Q: What is the target, and where does the binder sit?

A: It is a ComFC-like competence protein from Loigolactobacillus. The site centres on a leucine-rich helix and loop near its N-terminus, with arginines nearby. All structures and outcomes here are computational predictions, and nothing has been measured in the laboratory.

Q: The target sequence is: MRCLLCGQKFSQKLKLADLLYWRPLLTQRICSHCYLTVKRIDQACLECGRQQQTATRCQDCQRWQRQKQPLLYHQALFIYNQAMHDYFKRYKTLGDYRLRTAFSGDCQRWLRQHQADIYVPIPTDTTRYQQRGFNPVVGLYQRCVPLTFCLKKRPQIKKQAQKNRQQRLQMTQPFYFSGDAAQLTGKKILLLDDVYTTGRTLRHAQNCLLKAVPNCTIRSFSLAR

The starting minibinder, our first baseline, is: NMKFPDPEEYEINKNLSKQLLKLNEELIEEELKKAGGDENDPLVVFLRSIHELHKKRYRKTFK

Predicted structure:
Amino acid sequence: MRCLLCGQKFSQKLKLADLLYWRPLLTQRICSHCYLTVKRIDQACLECGRQQQTATRCQDCQRWQRQKQPLLYHQALFIYNQAMHDYFKRYKTLGDYRLRTAFSGDCQRWLRQHQADIYVPIPTDTTRYQQRGFNPVVGLYQRCVPLTFCLKKRPQIKKQAQKNRQQRLQMTQPFYFSGDAAQLTGKKILLLDDVYTTGRTLRHAQNCLLKAVPNCTIRSFSLAR
Amino acid sequence: NMKFPDPEEYEINKNLSKQLLKLNEELIEEELKKAGGDENDPLVVFLRSIHELHKKRYRKTFK
């Protein structure tokens, strides 16, 4: 088969453990040379998943706690290094839909070990969807777990109507809940994103869900951070 | 199409599944030789039972 990142031919080696595995085989879509350029997060902040020396809460998350914001328990697989930047440039910016499966094996392995009741992808805005032709978060995870589309993104509000504090606060929450709250009540919800940068997107999504379904448990996951 | 909407993914998974069946056959031959040809050897019986499961999965998935 050919590597999705470099196009070189390679073969996946099967082991005895693959024979005893009761679930479908996880296909390797990247050669070992390309995979060596991708760095895993091995020790991380307990809240935001930032790479660090200890599994404790980082200073940024301690600042959020002092502001009495709800905790966001986030994990990511890979450090957002140059290899991940180049991957997302090709996948998201250039719209190469084939690349959605490059890390499917890694994502599926993590999701099998961290099961939730409901998987909610972060929506993309309408403009980016029309330009790209797909939601990159859906592309990453749709083959791994069943997705629940209960979050929608508000239309962008133009600044001419931004005259008071309440209008500014409304503009800072980009999401609204569109689903059946009774089906989410008491459930473990996993928010899915492609890249964690500041955590604002995921915190907005969490706040939106907690307001609509206060009796749920929320964690989040992304490919990179 | 059933599990693999992408034609390339279908062929990759089909080829991996064939390699898995071949690995299973090679392990049966190796363990049967170690057992002196004893078809009732517990590991040989186990590997043959696993082989039937993988053949059945292959037929359902790729036919």
């Amino acid at each position: 088969m050919r590597c999705l990142l470099c196009g070189q031919k390679f073969s996946q080696k099967l082991k005895l453990a693959d024979l005893l595995y009761w679930r479908p085989l996880l296909t390797q879509r990247i050669c070992s040379h390309c995979y060596l350029t991708v760095k895993r997060i091995d020790q991380a902040c307990l809240e935001c998943g930032r790479q660090q020396q200890t599994a404790t809460r980082c200073q940024d998350c301690q600042r959020w706690q002092r502001q009495k914001q709800p905790l966001l328990y986030h994990q990511a697989l890979f450090i957002y290094n140059q290899a991940m930047h180049d991957y997302f440039k090709r996948y998201k910016t250039l719209g190469d839909y084939r690349l959605r499966t490059a890390f499917s094996g890694d994502c599926q392995r993590w999701l099998r070990q961290h099961q939730a009741d409901i998987y909610v992808p972060i929506p993309t805005d309408t403009t980016r969807y029309q330009q790209r032709g797909f939601n990159p978060v859906v592309g990453l995870y749709q083959r791994c777990v069943p997705l629940t589309f209960c979050l929608k993104k508000r239309p962008q509000i133009k600044k001419q109507a931004q005259k008071n504090r309440q209008q500014r606060l409304q503009m800072t929450q980009p999401f609204y809940f569109s689903g059946d709250a009774a089906q989410l009540t008491g459930k473990k919800i996993l928010l899915l994103d492609d890249v964690y940068t500041t955590g604002r997107t995921l915190r907005h999504a969490q706040n939106c869900l907690l307001k609509a379904v206060p009796n749920c448990t929320i964690r989040s996951f992304s490919l990179a951070r | 199409n059933m599990k693999f909407p992408d034609p390339e993914e279908y062929e990759i998974n089909k080829n991996l599944s064939k390699q898995l069946l071949k690995l299973n056959e090679e392990l049966i031959e190796e363990e049967l030789k170690k057992a002196g040809g004893d078809e009732n050897d517990p590991l040989v019986v186990f590997l043959r039972s696993i082989h039937e499961l993988h053949k059945k999965r292959y037929r359902k998935t790729f036919k």

What does replacing its residues with F4L and L16I do?

A: The modelled interface deteriorates, and the binder's position becomes uncertain. In the baseline, loop residue Phe4 grazes target Arg143, while Leu16, in the first helix, rests against target Gln12, Leu14, Leu25 and Thr27. Isoleucine branches closer to the backbone and may fit that patch less well.

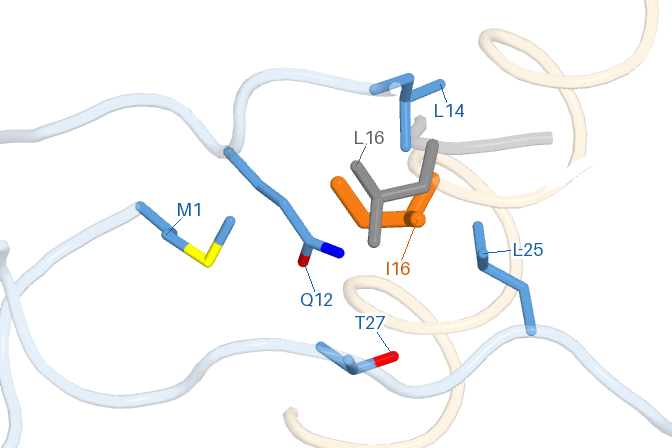
L16I beside target Met1, Gln12, Leu14, Leu25 and Thr27, with the old side chain gray, the new one orange and target residues blue. Here and below, any dashes link polar atoms that lie close in one sampled model; the text follows the consensus of the predictions, so the two can differ.

Q: What about Q19E, L20M and N24Q?

A: The modelled interface deteriorates sharply, leaving no dependable pose. Along the baseline's first helix, Gln19 skims target Gln12 and Leu14, Leu20 lies against target Leu14, Asp18, Leu19 and Leu25, and Asn24 meets target Leu19. Flexible methionine may fill Leu20's place poorly, though its effect is not isolated.

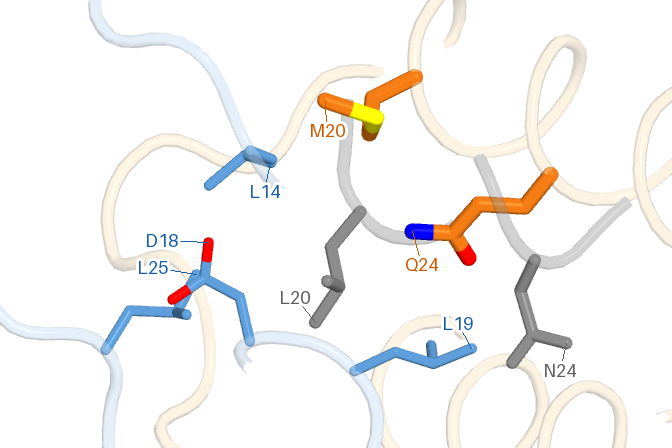
L20M and N24Q laid onto the baseline pose, near target Leu14, Asp18, Leu19 and Leu25.

Q: And L16R, L27M and F46W?

A: There is a large deterioration in the modelled interface, and placement is unclear. Arginine puts a charge where binder Leu16 meets leucines, and tryptophan adds bulk where Phe46, in the second helix, covers target Leu20. Either could interfere. Binder Leu27 only brushes target Leu16 and Leu19.

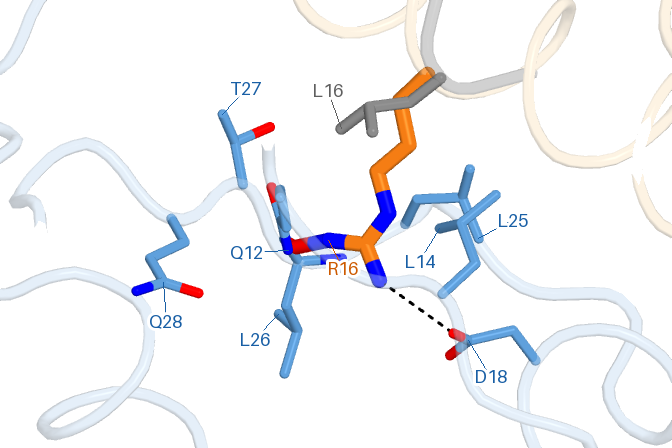
L16R with target residues including Gln12, Leu14, Leu25 and Thr27.

Q: How do E8K, I50E and H54N fare?

A: The modelled interface deteriorates greatly, with no settled arrangement. Binder Glu8 forms a salt bridge with target Arg29, which lysine would repel. In the second helix, Ile50 and His54 lean on target Leu19, and His54 hydrogen-bonds to its backbone. Glutamate is a poor partner for leucine, and asparagine may not reach.

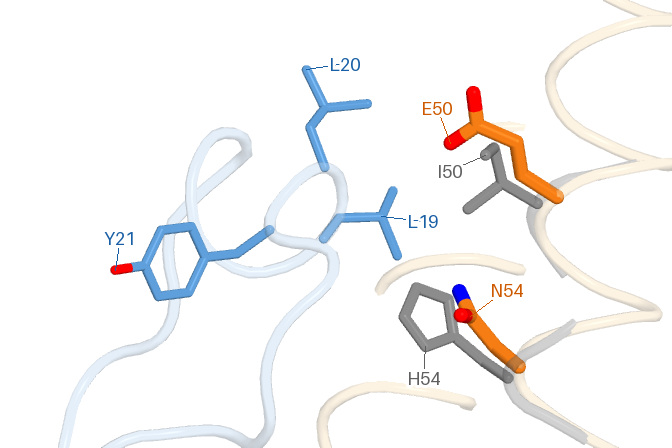
I50E and H54N laid onto the baseline pose, near target Leu19, Leu20 and Tyr21.

Q: What happens with Q19R and L20S?

A: The modelled interface holds about level, but the binder adopts another pose. Its Ser20 leaves the patch around target Leu14, touching target Leu94 and hydrogen-bonding to its backbone. Binder Arg19 lands near the like charge of target Arg90. This says little about serine's fit at the original site, and the baseline stays.

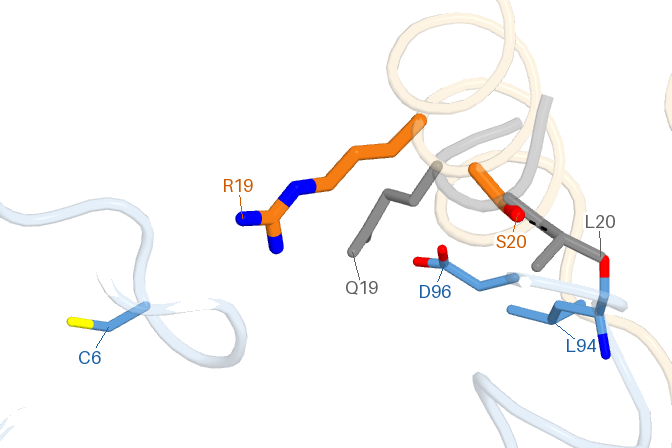
L20S and Q19R near target Cys6, Leu94 and Asp96, with the old binder laid onto the new pose.

Q: What follows from K3H, L16M and R57V?

A: A steep deterioration of the modelled interface, without a reliable pose. Valine's side chain cannot supply the hydrogen bond from binder Arg57 to the backbone of target Trp22, and methionine reshapes Leu16's hydrophobic contact. Binder Lys3 has only a glancing contact with target Arg143.

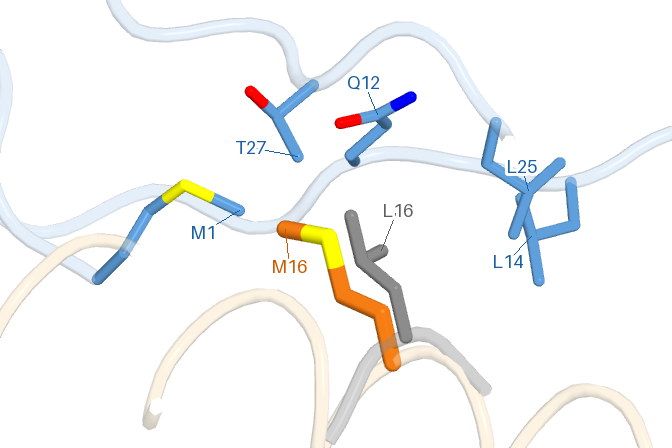
L16M laid onto the baseline pose, near target Met1, Gln12, Leu14, Leu25 and Thr27.

Q: And K3E, N13P and F46Y?

A: The modelled interface deteriorates markedly, and docking is uncertain. Binder Asn13 only skims target Leu25 and Thr27, but proline there could disrupt the first helix. Tyrosine adds a hydroxyl near target Leu20, and K3E reverses a loop charge. Their effects cannot be separated.

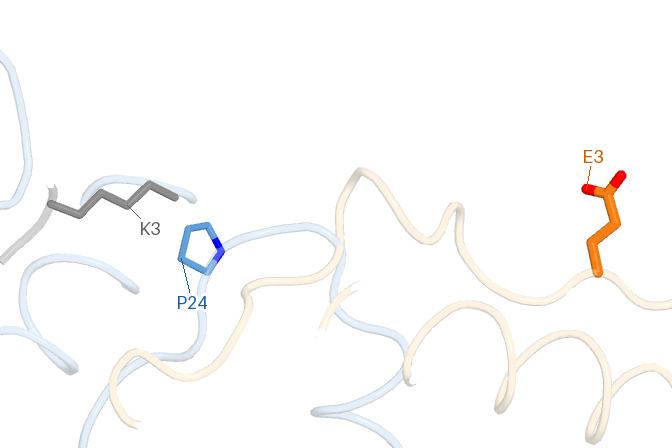
K3E laid onto the baseline pose, with target Pro24.

Q: What do F4M, L23I and F46A do?

A: They make the modelled interface deteriorate severely, with no trustworthy placement. Alanine removes the ring that covers target Leu20, and isoleucine alters the shape that binder Leu23 presents to target Leu14. Those seem likelier causes than changing the lightly engaged Phe4.

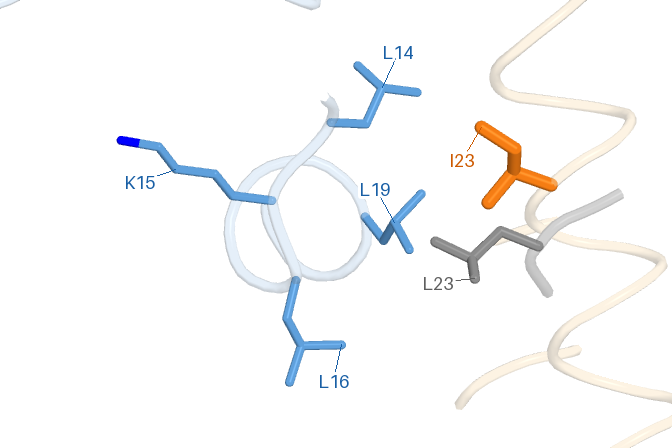
L23I beside target Leu14, Lys15, Leu16 and Leu19.

Q: How about L16K with R57M?

A: The modelled interface deteriorates, and the pose is unresolved. Lysine brings a charge toward target Leu14 and Leu25, while methionine cannot make arginine's hydrogen bond to the target Trp22 backbone. Either might account for it.

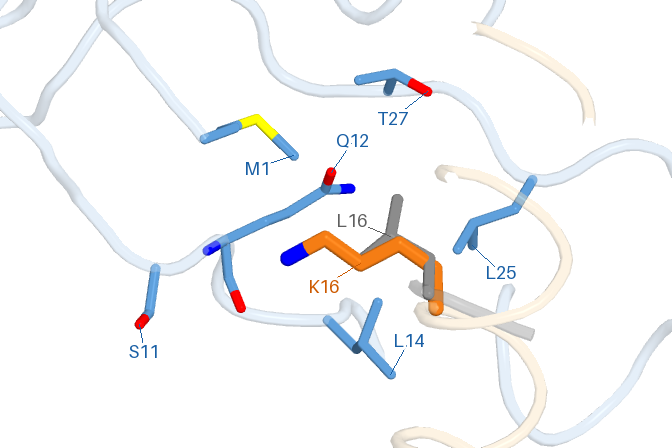
L16K with target residues including Gln12, Leu14, Leu25 and Thr27.

Q: And N24F, L47V and H54Q?

A: Deterioration of the modelled interface is large, and no clear pose emerges. All these binder positions border target Leu19, although Leu47 only just reaches it. Phenylalanine might crowd that leucine, and glutamine may not reproduce His54's packing and hydrogen bond.

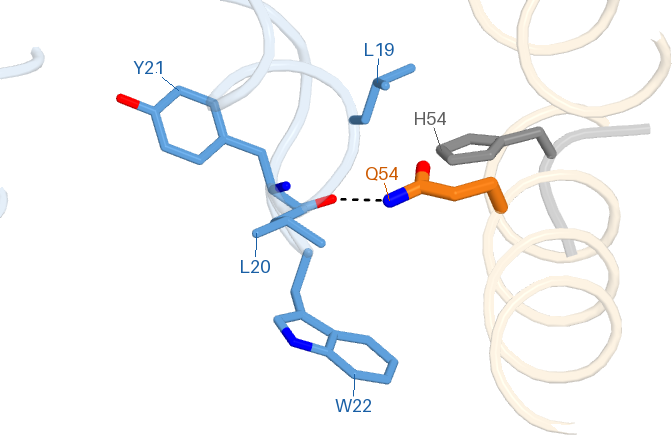
H54Q beside target Leu19, Leu20, Tyr21 and Trp22.

Q: What comes of I12N, L16F and Q19F?

A: The modelled interface is about as good as before, in a different pose. In the baseline, binder Ile12 sits against target Met1, Thr27 and Arg29, with Leu16 a helical turn along. None of the new residues keeps a consistent contact with the target, so their contacts do not explain the tie. The baseline remains.

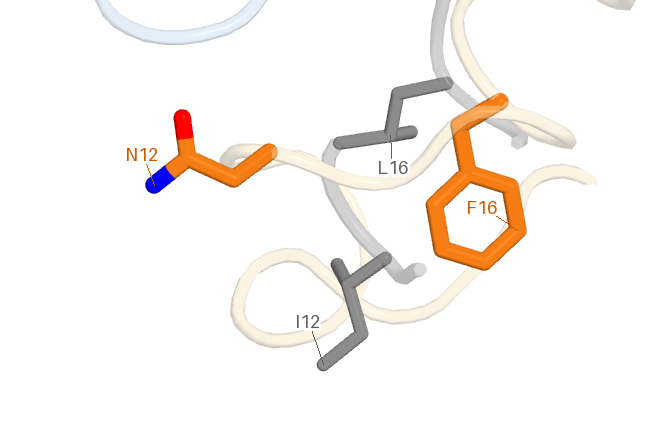
L16F and I12N, with the old binder laid onto the new pose and no target residue close enough to draw.

Q: What about D6Q, Q19V and L47M?

A: The modelled interface deteriorates heavily, leaving the pose in doubt. The original residues are all peripheral: binder Asp6 grazes target Arg100, Gln19 target Gln12 and Leu14, and Leu47 target Leu19. Such faint contacts do not explain so large a change.

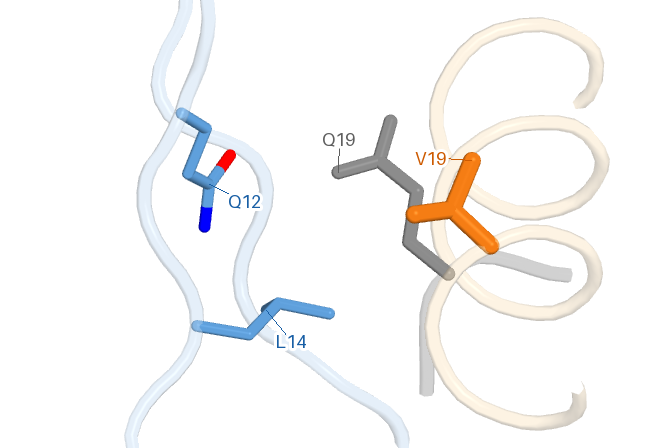
Q19V laid onto the baseline pose, near target Gln12 and Leu14.

Q: And D6Y, E9D and L20M?

A: A large deterioration of the modelled interface follows, with no firm placement. Tyrosine removes a negative charge near target Arg100, and aspartate shortens an acid that just reaches target Arg29, Thr101 and Arg143. L20M accompanies another large loss, though again with other replacements.

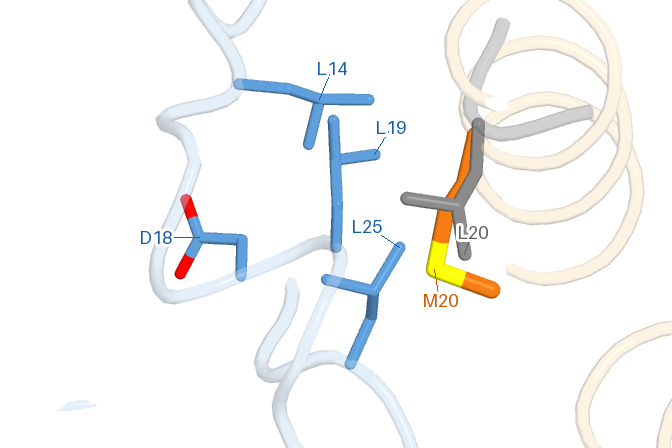
L20M beside target Leu14, Asp18, Leu19 and Leu25.

Q: How do L20F and L27I turn out?

A: The modelled interface deteriorates substantially, and the binder's location is unsure. Both replacements stay hydrophobic, which suggests that shape matters too. A rigid ring may not fit where binder Leu20 nestles among target leucines, though L27I could contribute.

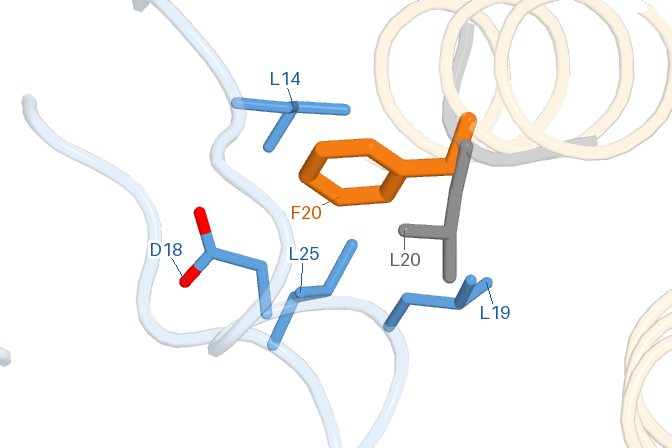
L20F laid onto the baseline pose, near target Leu14, Asp18, Leu19 and Leu25.

Q: What happens with F4L, N13E and Q19E?

A: The modelled interface improves, and this variant becomes the baseline. Where Asn13 skimmed target Leu25 and Thr27, Glu13 forms a salt bridge with target Arg143. Binder Leu4 still just brushes Arg143, and Glu19 lightly touches target Leu14. The binder's N-terminal loop also engages: Met2 settles against target Val145 and Pro146, and Lys3 hydrogen-bonds to target Tyr97. The salt bridge is a plausible cause, but is not tested alone. F4L and Q19E both appear in earlier losses, so a losing combination does not condemn each member.

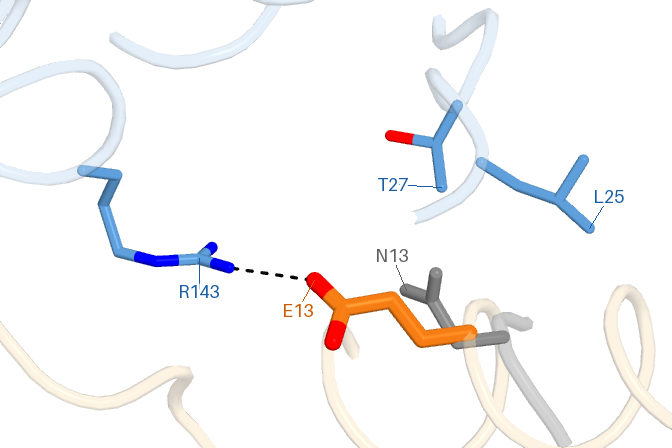
N13E with target Leu25, Thr27 and Arg143.

Q: From that baseline, what do E19Q and N24L do?

A: The modelled interface deteriorates. Binder Gln19 sits more firmly on target Leu14, and Leu24 touches target Leu19 as asparagine does. The second helix gains contacts with target Leu20, Tyr21 and Arg23. However, binder Pro5 loses target Arg143, and binder Leu20 loses target Leu14 and Asp18. Those losses may outweigh the gains.

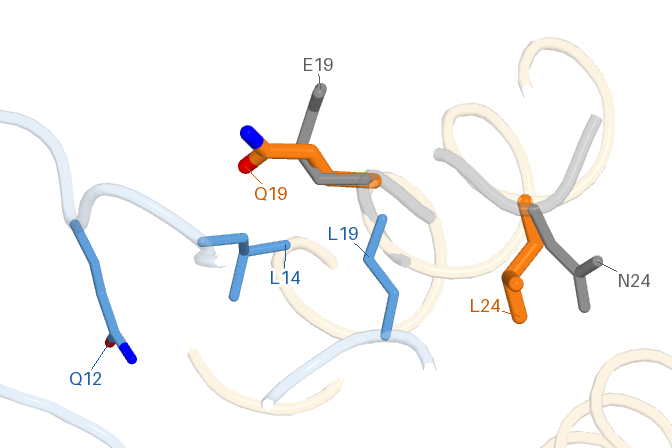
E19Q and N24L beside target Gln12, Leu14 and Leu19.

Q: And L16K, L20I and N24Q?

A: Here the modelled interface deteriorates, with no assured pose. Both binder leucines facing target Leu14 and Leu25 change, to a charged residue and a differently branched one. That could disturb their packing and mask whatever Gln24 does beside target Leu19.

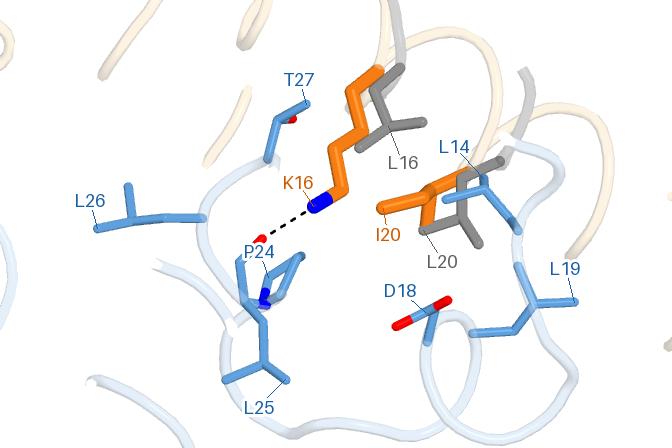
L16K and L20I with target residues including Leu14, Asp18, Leu19, Leu25 and Thr27.

Q: What about L23K with N24Q?

A: The modelled interface improves greatly, and both replacements are kept. Binder Lys23 retains leucine's contact with target Leu14 and adds target Leu19, probably through the hydrocarbon part of its side chain. Gln24, longer than asparagine, still touches target Leu19 and now hydrogen-bonds to its backbone. Binder His54 leaves that leucine and bonds to the target Tyr21 backbone instead. Binder Glu19 and Leu27 close in on target Leu14 and Leu19 respectively, while binder Leu20 loses target Asp18.

The credit cannot be split. N24Q also appears in losing variants, but those replace binder Leu20 too.

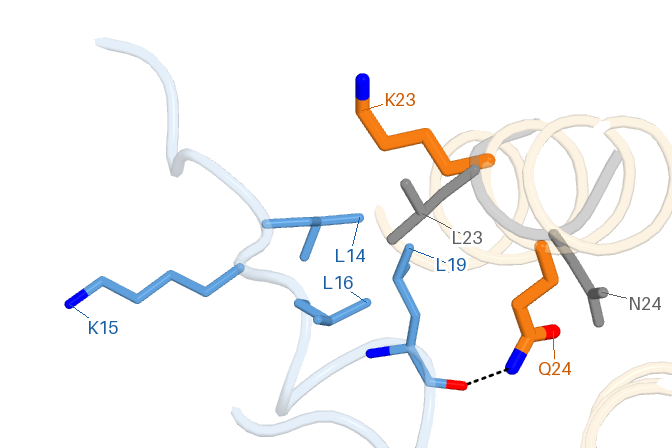
L23K and N24Q beside target Leu14, Lys15, Leu16 and Leu19.

Q: Which design is best overall?

A: That one, carrying F4L, N13E, Q19E, L23K and N24Q. Its modelled interface is confidently placed and far better than the starting one. Its sequence is: NMKLPDPEEYEIEKNLSKELLKKQEELIEEELKKAGGDENDPLVVFLRSIHELHKKRYRKTFK

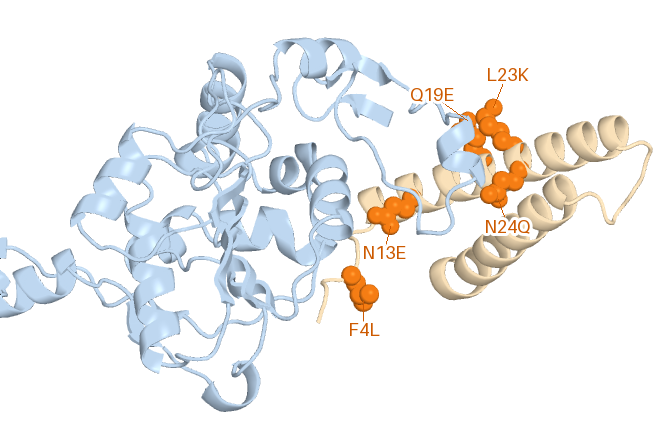
The final complex, with the target pale blue, the binder pale orange and side chains that differ from the start as orange spheres.

Q: What does this target want from a binder?

A: The predictions favor a hydrophobic stripe of binder Ile12, Leu16 and Leu20, with the leucines meeting target Leu14 and Leu25. Further along, they favor long side chains, Lys23 and Gln24, that lie against target Leu19, with glutamine bonding to its backbone.

Acidic residues suit the target's arginines: binder Glu8 pairs with Arg29, Asp6 and Glu9 with Arg100, and Glu9 and Glu13 with Arg143. The binder's Met2 and Lys3 extend the interface along target Gln142 to Pro146. In the second helix, Ile50 and Leu53 give hydrophobic cover to target Trp22, while His54 and Arg57 hydrogen-bond to the target backbone at Tyr21 and Trp22.

The predictions discourage replacing binder Leu16 or Leu20, even conservatively, since every such variant deteriorates or shifts pose. Variants that remove the acids at positions 6 and 8, or replace Phe46, His54 or Arg57, also deteriorate. Because replacements always come in groups, these cautions about individual positions remain inferences.